Biochemist: The target is a PqqD family protein from Bacillota.

Target sequence: MKKNNNVISENYLERKPARPEGISWSADENGIVTLDIENTGAFNRIAQKLLKKPKVTHIHLDEIGSFVWPLLDGEKNIIELGKEVEKHFGEKANPLYERLAKYFQILDSYHFVEWK

Starting binder: DEEEELSELLSELKLFGGEEEESVDMAFFRFIREFDRAAGQGPEAFERVFRSAQETYERLAENGDAEEAEEYLELFELAYRLYLSQ

Predicted starting complex, target first:
């Protein structure tokens, strides 16, 4: 039995994630996605000069995350995305919807996803 | 340019990583972005940023990342000083 802290509600799975337009990204020859974040705010500039923090943060997504990222079009819900992941990765993606929910939770925490 | 080479960061987000902690580099990234975002919102937003940052600092220190925890504290103090100057 799943615990409540890991339970995926049916309403959550019907949400439709989308990539924010302001985030640049690319995929390499192996399909691995990199998000390219320019750190442009006022405090960012201060941190860059005083604490040597980066001007650009490149964020690699893992194999499954890279597969999912291009599919985030605001039209597919998480159930539909999960079917695509299962078709491509099979058992490697298990436990599928728990991992997808965590993936979107992580993206949401950085403001890397919008919900339609 | 040398500044761009030193100023770029590579990190990873993992779908199957479930329970792995936020990396140190992503913690710095998040704090700096959230502080900048709070500037457009007001005192309650800054309070949430600093509360989250304290939790992050405590986690870094607990994990034995002493040098990183110290650097994070420097960042926190800088942000807090700027906040008070507003």
């Amino acid at each position: 039995m799943k615990k409540n802290n890991n339970v995926i509600s049916e309403n959550y799975l019907e949400r439709k994630p989308a990539r924010p337009e302001g985030i640049s990204w690319s995929a390499d020859e192996n399909g691995i996605v990199t998000l390219d974040i320019e750190n442009t705010g006022a405090f960012n500039r201060i941190a860059q000069k005083l604490l040597k923090k980066p001007k650009v943060t490149h964020i690699h997504l893992d194999e499954i995350g890279s597969f999912v990222w291009p599919l985030l079009d605001g039209e597919k819900n998480i159930i539909e995305l999960g079917k695509e992941v299962e078709k491509h990765f099979g058992e490697k993606a298990n436990p599928l919807y728990e991992r997808l929910a965590k993936y979107f939770q992580i993206l949401d925490s950085y403001h890397f996803v919008e919900w339609k | 340019d040398e500044e761009e080479e030193l100023s770029e960061l590579l990190s990873e987000l993992k779908l199957f990583g479930g329970e792995e902690e936020e990396s140190v580099d992503m913690a710095f990234f998040r704090f700096i972005r959230e502080f900048d975002r709070a500037a457009g919102q007001g005192p309650e937003a800054f309070e949430r940023v600093f509360r989250s940052a304290q939790e992050t600092y405590e986690r870094l220190a607990e994990n034995g990342d002493a040098e990183e925890a110290e650097e994070y504290l420097e960042l926190f103090e800088l942000a807090y000083r700027l906040y008070l100057s507003q």

Structural biologist: All structures and outcomes here are model predictions, untested by experiment.

Biochemist: Do E12Q, L75I and L78H weaken or strengthen the binder's association with the target?

Structural biologist: They greatly weaken it, by prediction. L75 and L78, in the binder's third helix, both rest on target F43. Branched I75 keeps only target L51, polar H78 has no lasting contact, and Q12 in the strand merely grazes target H60. Poorer hydrophobic cover of F43 may be the cost. The starting design remains the template, our best so far.

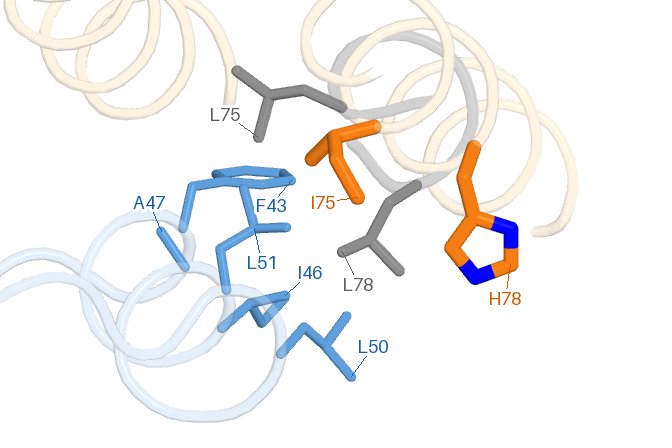
L75I and L78H near target F43, I46 and L51, with old side chains gray, new ones orange and target residues blue. Each close-up shows one of several predicted models, with close polar atoms joined by dashes; only those that persist from model to model count as bonds in the text.

Biochemist: Is the candidate with L10M, S11R and L13P a weaker or stronger partner?

Structural biologist: Weaker, the prediction suggests. These strand residues run alongside target H58 and H60, and M10 and R11 disengage. L13 fills a hydrophobic pocket of target I59, L61, I106, Y110 and F112; proline leaves it and lacks the backbone NH that strand pairing favors.

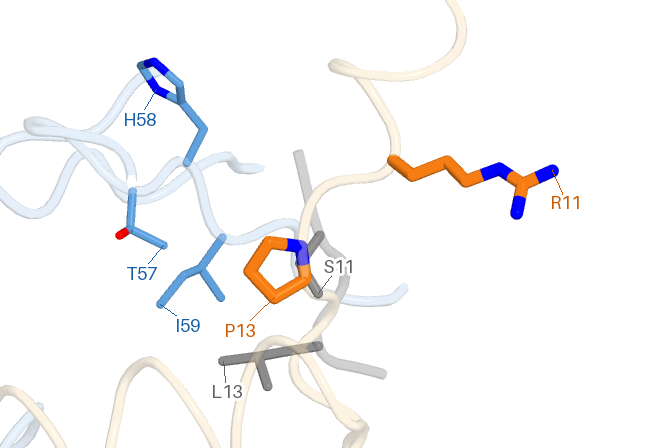
L13P and S11R by target T57, H58 and I59, with the old binder laid onto the new pose.

Biochemist: Tighter or looser binding after L10V, F16L and R30M?

Structural biologist: Much looser, as modelled, with no reliable placement. In the template, L10 touches target H58 and H60, loop residue F16 lies against target R99, and R30 in the first helix hydrogen-bonds to target S109. Methionine cannot make that bond, but no single swap can be blamed.

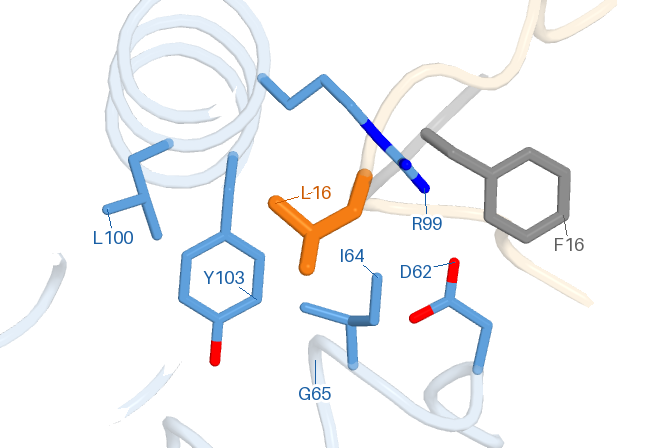
F16L near target D62, I64 and R99.

Biochemist: Compared with the template, do L13I and I32F improve binding?

Structural biologist: No, predicted binding declines. The pose shifts, and I13 touches target T57 and I59, leaving most of the pocket. On the first helix, F32 keeps target F43 but loses N44. Shape may matter as much as hydrophobicity.

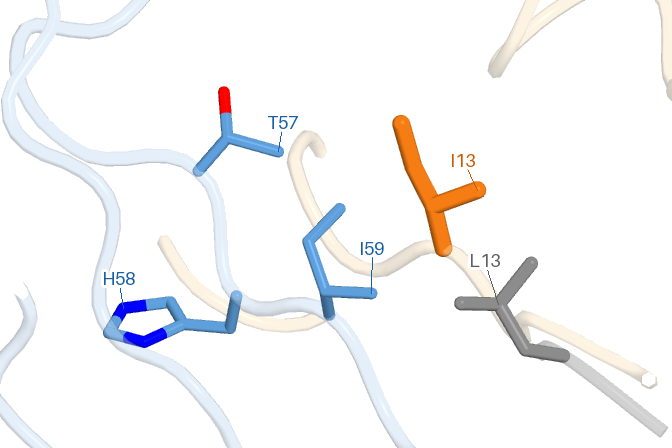
L13I by target T57, H58 and I59, with the old binder laid onto the new pose.

Biochemist: I need at least the template's binding. Do L10F, L15M and R30A clear that bar?

Structural biologist: No, the prediction falls far short, without a dependable pose. Besides altering the strand, this replaces L15, whose loop side chain meets target I64, R99 and Y103, and strips away R30's reach to target S109 and Y110.

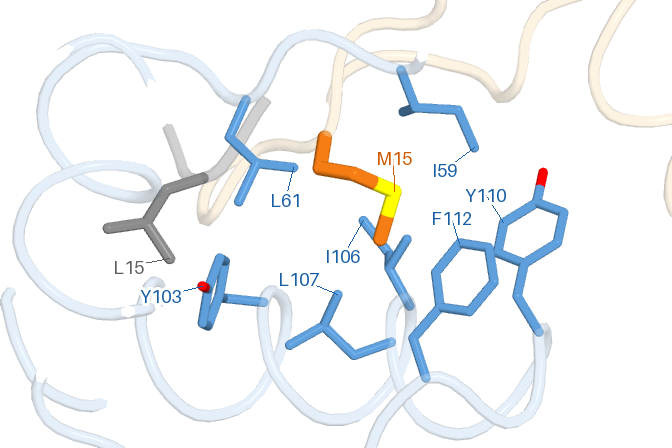
L15M near target Y103, I106 and Y110, with the variant laid onto the template's pose.

Biochemist: Briefly: E8K, R30Q, R33H and binding?

Structural biologist: Severely impaired in the model, which cannot place the binder confidently. The template's E8 hydrogen-bonds to target H58, while R33 hardly touches the target. Reversing E8's charge could hurt, as could replacing R30 again.

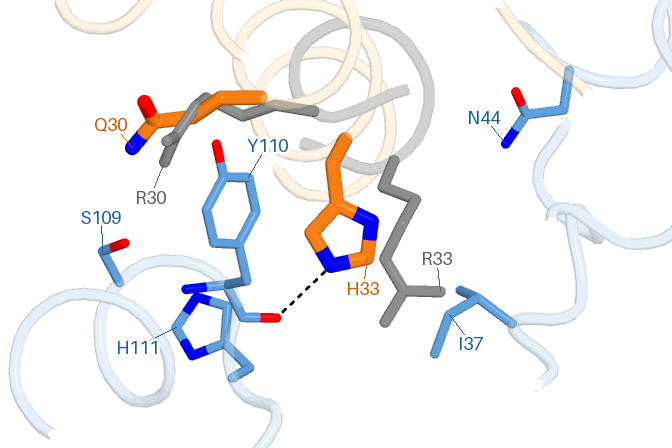
R33H and R30Q near target I37, S109 and Y110.

Biochemist: Do F16Y and G18P weaken or strengthen the association?

Structural biologist: They strengthen it, by prediction. The pose shifts: Y16 lies on target I106 and Y110, where F16 lay on R99. G18 had no stable contact, whereas P18 meets target R99 and K102. Proline may also stiffen the loop. Both swaps enter the template.

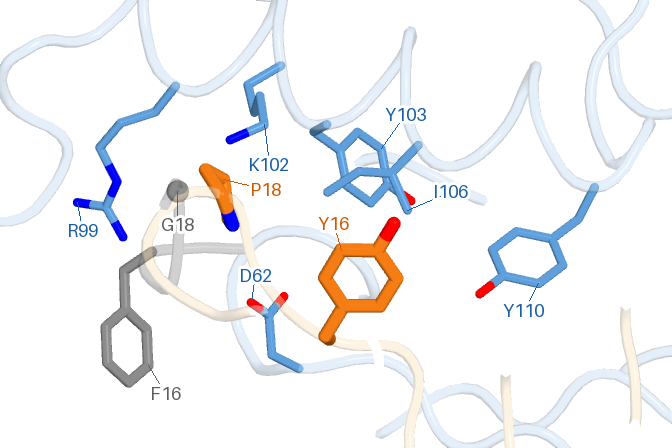
F16Y and G18P near target R99, K102, I106 and Y110, with the old binder laid onto the new pose.

Biochemist: Is the E12L, L13R and R33K candidate a weaker or stronger partner?

Structural biologist: Apparently neither, as computed, so the template stays. The strand slides, taking position 12 from target H58 and H60 to D62 and Y103. R13 makes little contact, and K33 trades a bond to target Y110's backbone for packing on Y110 and H111. L13 is already outside the pocket in this template, perhaps explaining the tolerance.

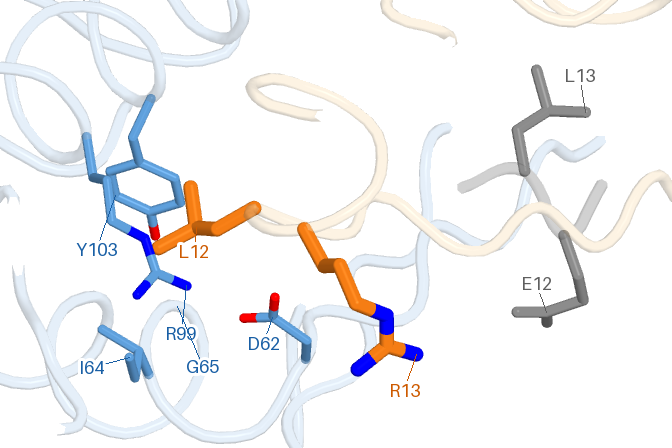
E12L and L13R near target D62, R99 and Y103, with the old binder laid onto the new pose.

Biochemist: Tighter or looser after R30V and I32D?

Structural biologist: Far looser is the prediction, and the pose is uncertain. The template's R30 leans on target Y110, and I32 on target F43 and N44. Valine is much shorter than arginine, and aspartate's charge probably suits F43's nonpolar ring poorly.

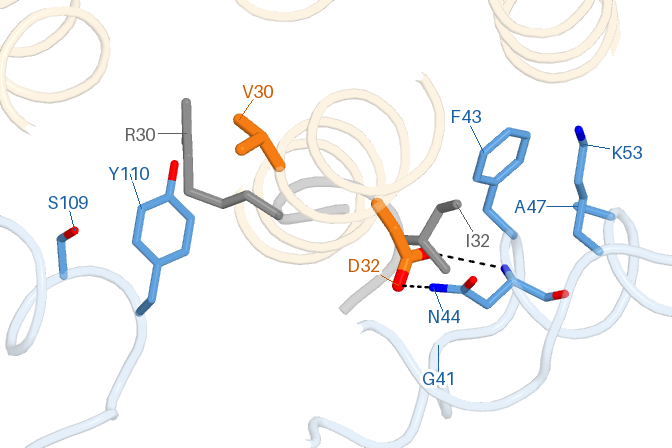
I32D and R30V near target F43, N44 and Y110.

Biochemist: Do F35V, R37K and L78E improve on the template?

Structural biologist: No, modelled binding declines. V35 still touches target F43, and K37 gains a hydrogen bond to target H111. But where L78 covers target F43, I46 and L50, E78 keeps only L50, suggesting again that this patch prefers nonpolar partners.

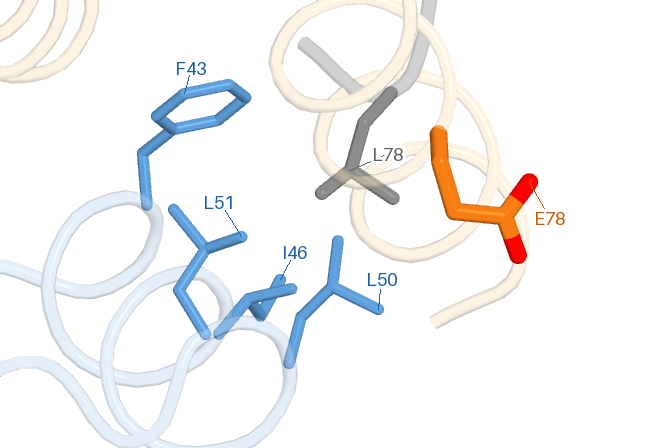
L78E near target F43, I46 and L50.

Biochemist: Do L10Q, L15R and P18I at least match the template?

Structural biologist: No, they are predicted to fall well short, with no trustworthy pose. L10 contributes little contact here, but L15 now sits against target L61, I106 and Y110, a likely poor home for arginine. P18, beside target R99 and K102, also loses its rigid ring.

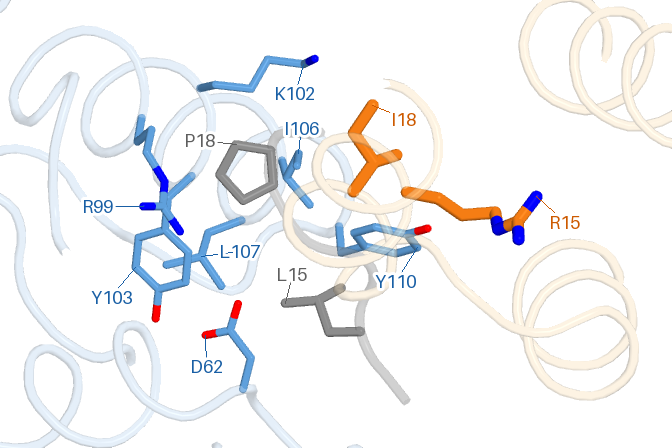
L15R and P18I near target K102, I106 and Y110, with the variant laid onto the template's pose.

Biochemist: Briefly: E22F, M26L, L75M and binding?

Structural biologist: Badly impaired, computationally, with no convincing placement. The template's loop residue E22 hydrogen-bonds to target Y110, which phenylalanine's side chain cannot do. M26 touches target I59 and Y110, and L75 touches target F43; their replacements stay hydrophobic but change shape.

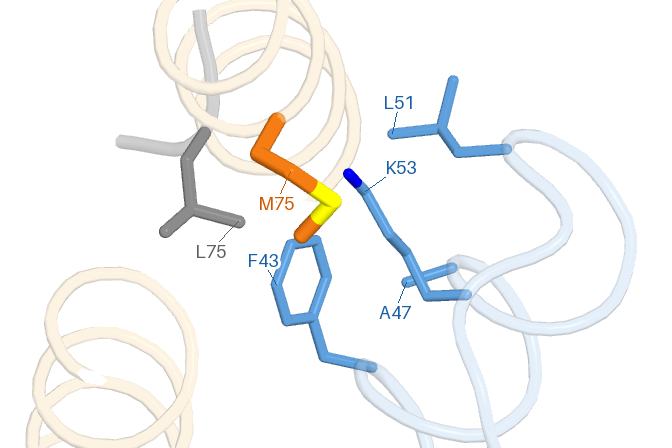
L75M near target F43, A47 and L51.

Biochemist: Do S7G, E12V and E34S weaken or strengthen the association?

Structural biologist: They strengthen it in the model, and all are carried forward. Position 7 goes from faint contact to nothing steady. V12 keeps E12's packing on target H60 without its hydrogen bond, and S34 preserves the bond to target H111. Valine's liking for strands may help, as may binder R33's new contacts with H111, but the cause is unclear.

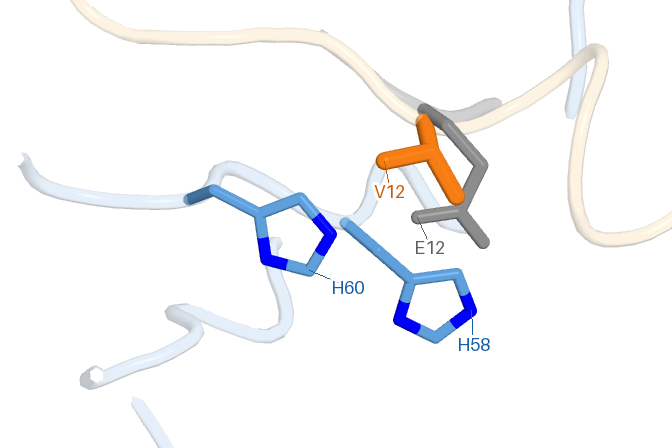
E12V beside target H58 and H60.

Biochemist: Is the S11D, F29Q and L82P candidate a weaker or stronger partner?

Structural biologist: Weaker, the model suggests. D11 adds a hydrogen bond to target T57. However, F29 on the first helix nestles among target I37, T57, I59, Y110 and F112, while Q29 only bonds to target N39. Helix-breaking P82 gives up target F43 and I46. The lost hydrophobic packing probably outweighs the new bonds.

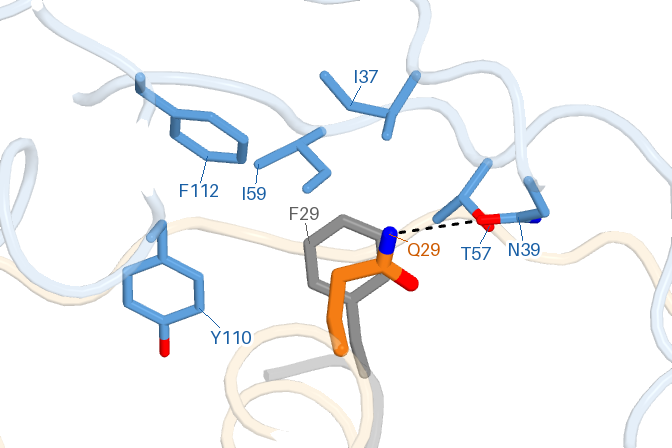
F29Q near target I37, N39, I59 and F112.

Biochemist: Tighter or looser after L10V, D36E and L82F?

Structural biologist: Tighter, by prediction, making this the template. The pose shifts, and V10 gains contact with target H58. Like D36, E36 bonds to the backbone of target A42, F43 and N44, at a helix start where acidic groups fit well. Larger F82 adds target A42 to F43 and I46. L10V also appeared in a losing candidate, so context seems to matter.

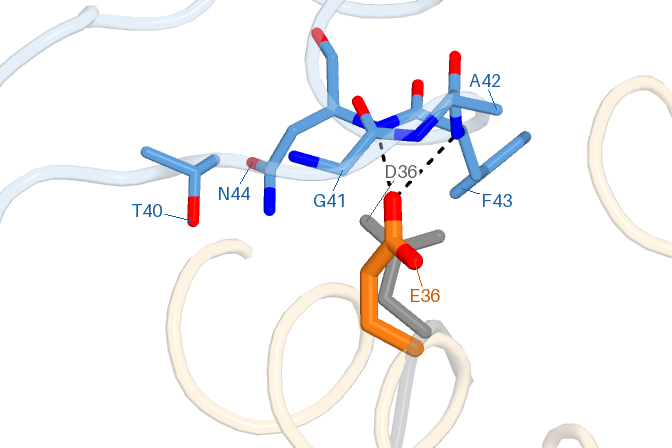
D36E by target G41, A42, F43 and N44.

Biochemist: Do E8G, L9E and G17D improve on the template?

Structural biologist: No, predicted binding declines sharply. G8 loses E8's packing on target V56. E9 keeps target P54 but loses L9's contact with T57 and its backbone bonds to V56 and H58. Position 17 barely participates either way. Binder G7 unpairs too, so the strand probably frays.

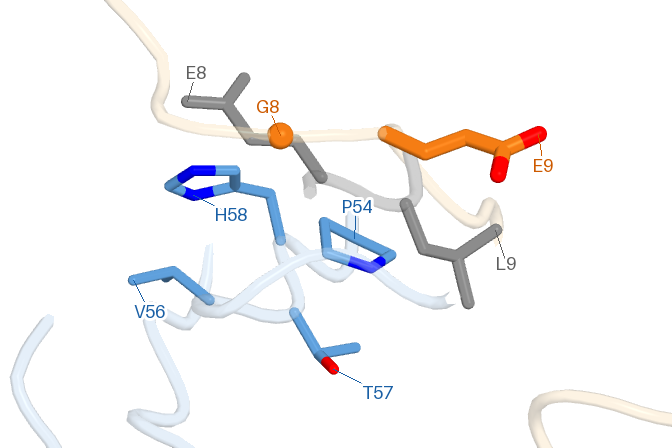
L9E and E8G along target P54, V56, T57 and H58.

Biochemist: Which design is best overall?

Structural biologist: The one carrying S7G, L10V, E12V, F16Y, G18P, E34S, D36E and L82F. It is predicted to bind far better than the start, with a confidently modelled interface.

Final binder: DEEEELGELVSVLKLYGPEEEESVDMAFFRFIRSFERAAGQGPEAFERVFRSAQETYERLAENGDAEEAEEYLELFELAYRFYLSQ

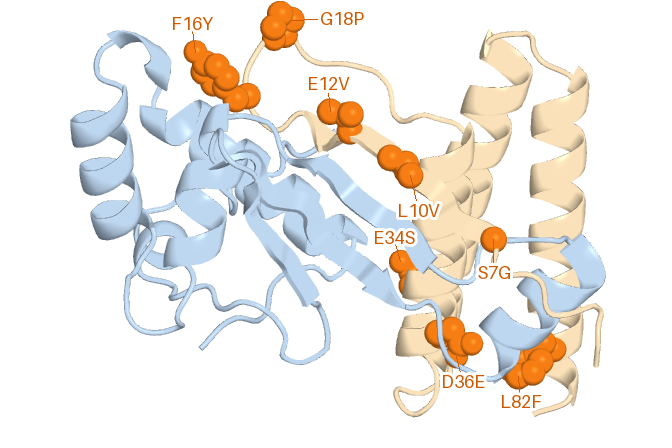
The final complex, with the target pale blue, the binder pale orange and side chains differing from the start as orange spheres.

Biochemist: What does this target want from a binder?

Structural biologist: The predictions favor a strand, binder 7 to 13, paired with target K55 to H60, with leucine at 9 and L13 back in the pocket by target I59 and F112. They favor hydrophobic L15 against target Y103 and I106, followed by the Y16 and P18 loop, and M26 and aromatic F29 against target Y110. Target F43 suits a nonpolar surround of I32, F35, L75, L78 and F82, with acidic E36 capping its helix, while S34 and R37 offer hydrogen bonds to target H111.

Keep R30, since every candidate replacing it fares far worse, though always alongside other swaps. The predictions likewise discourage proline in the strand or third helix, and polar or charged replacements at 9, 15, 29, 32 and 78.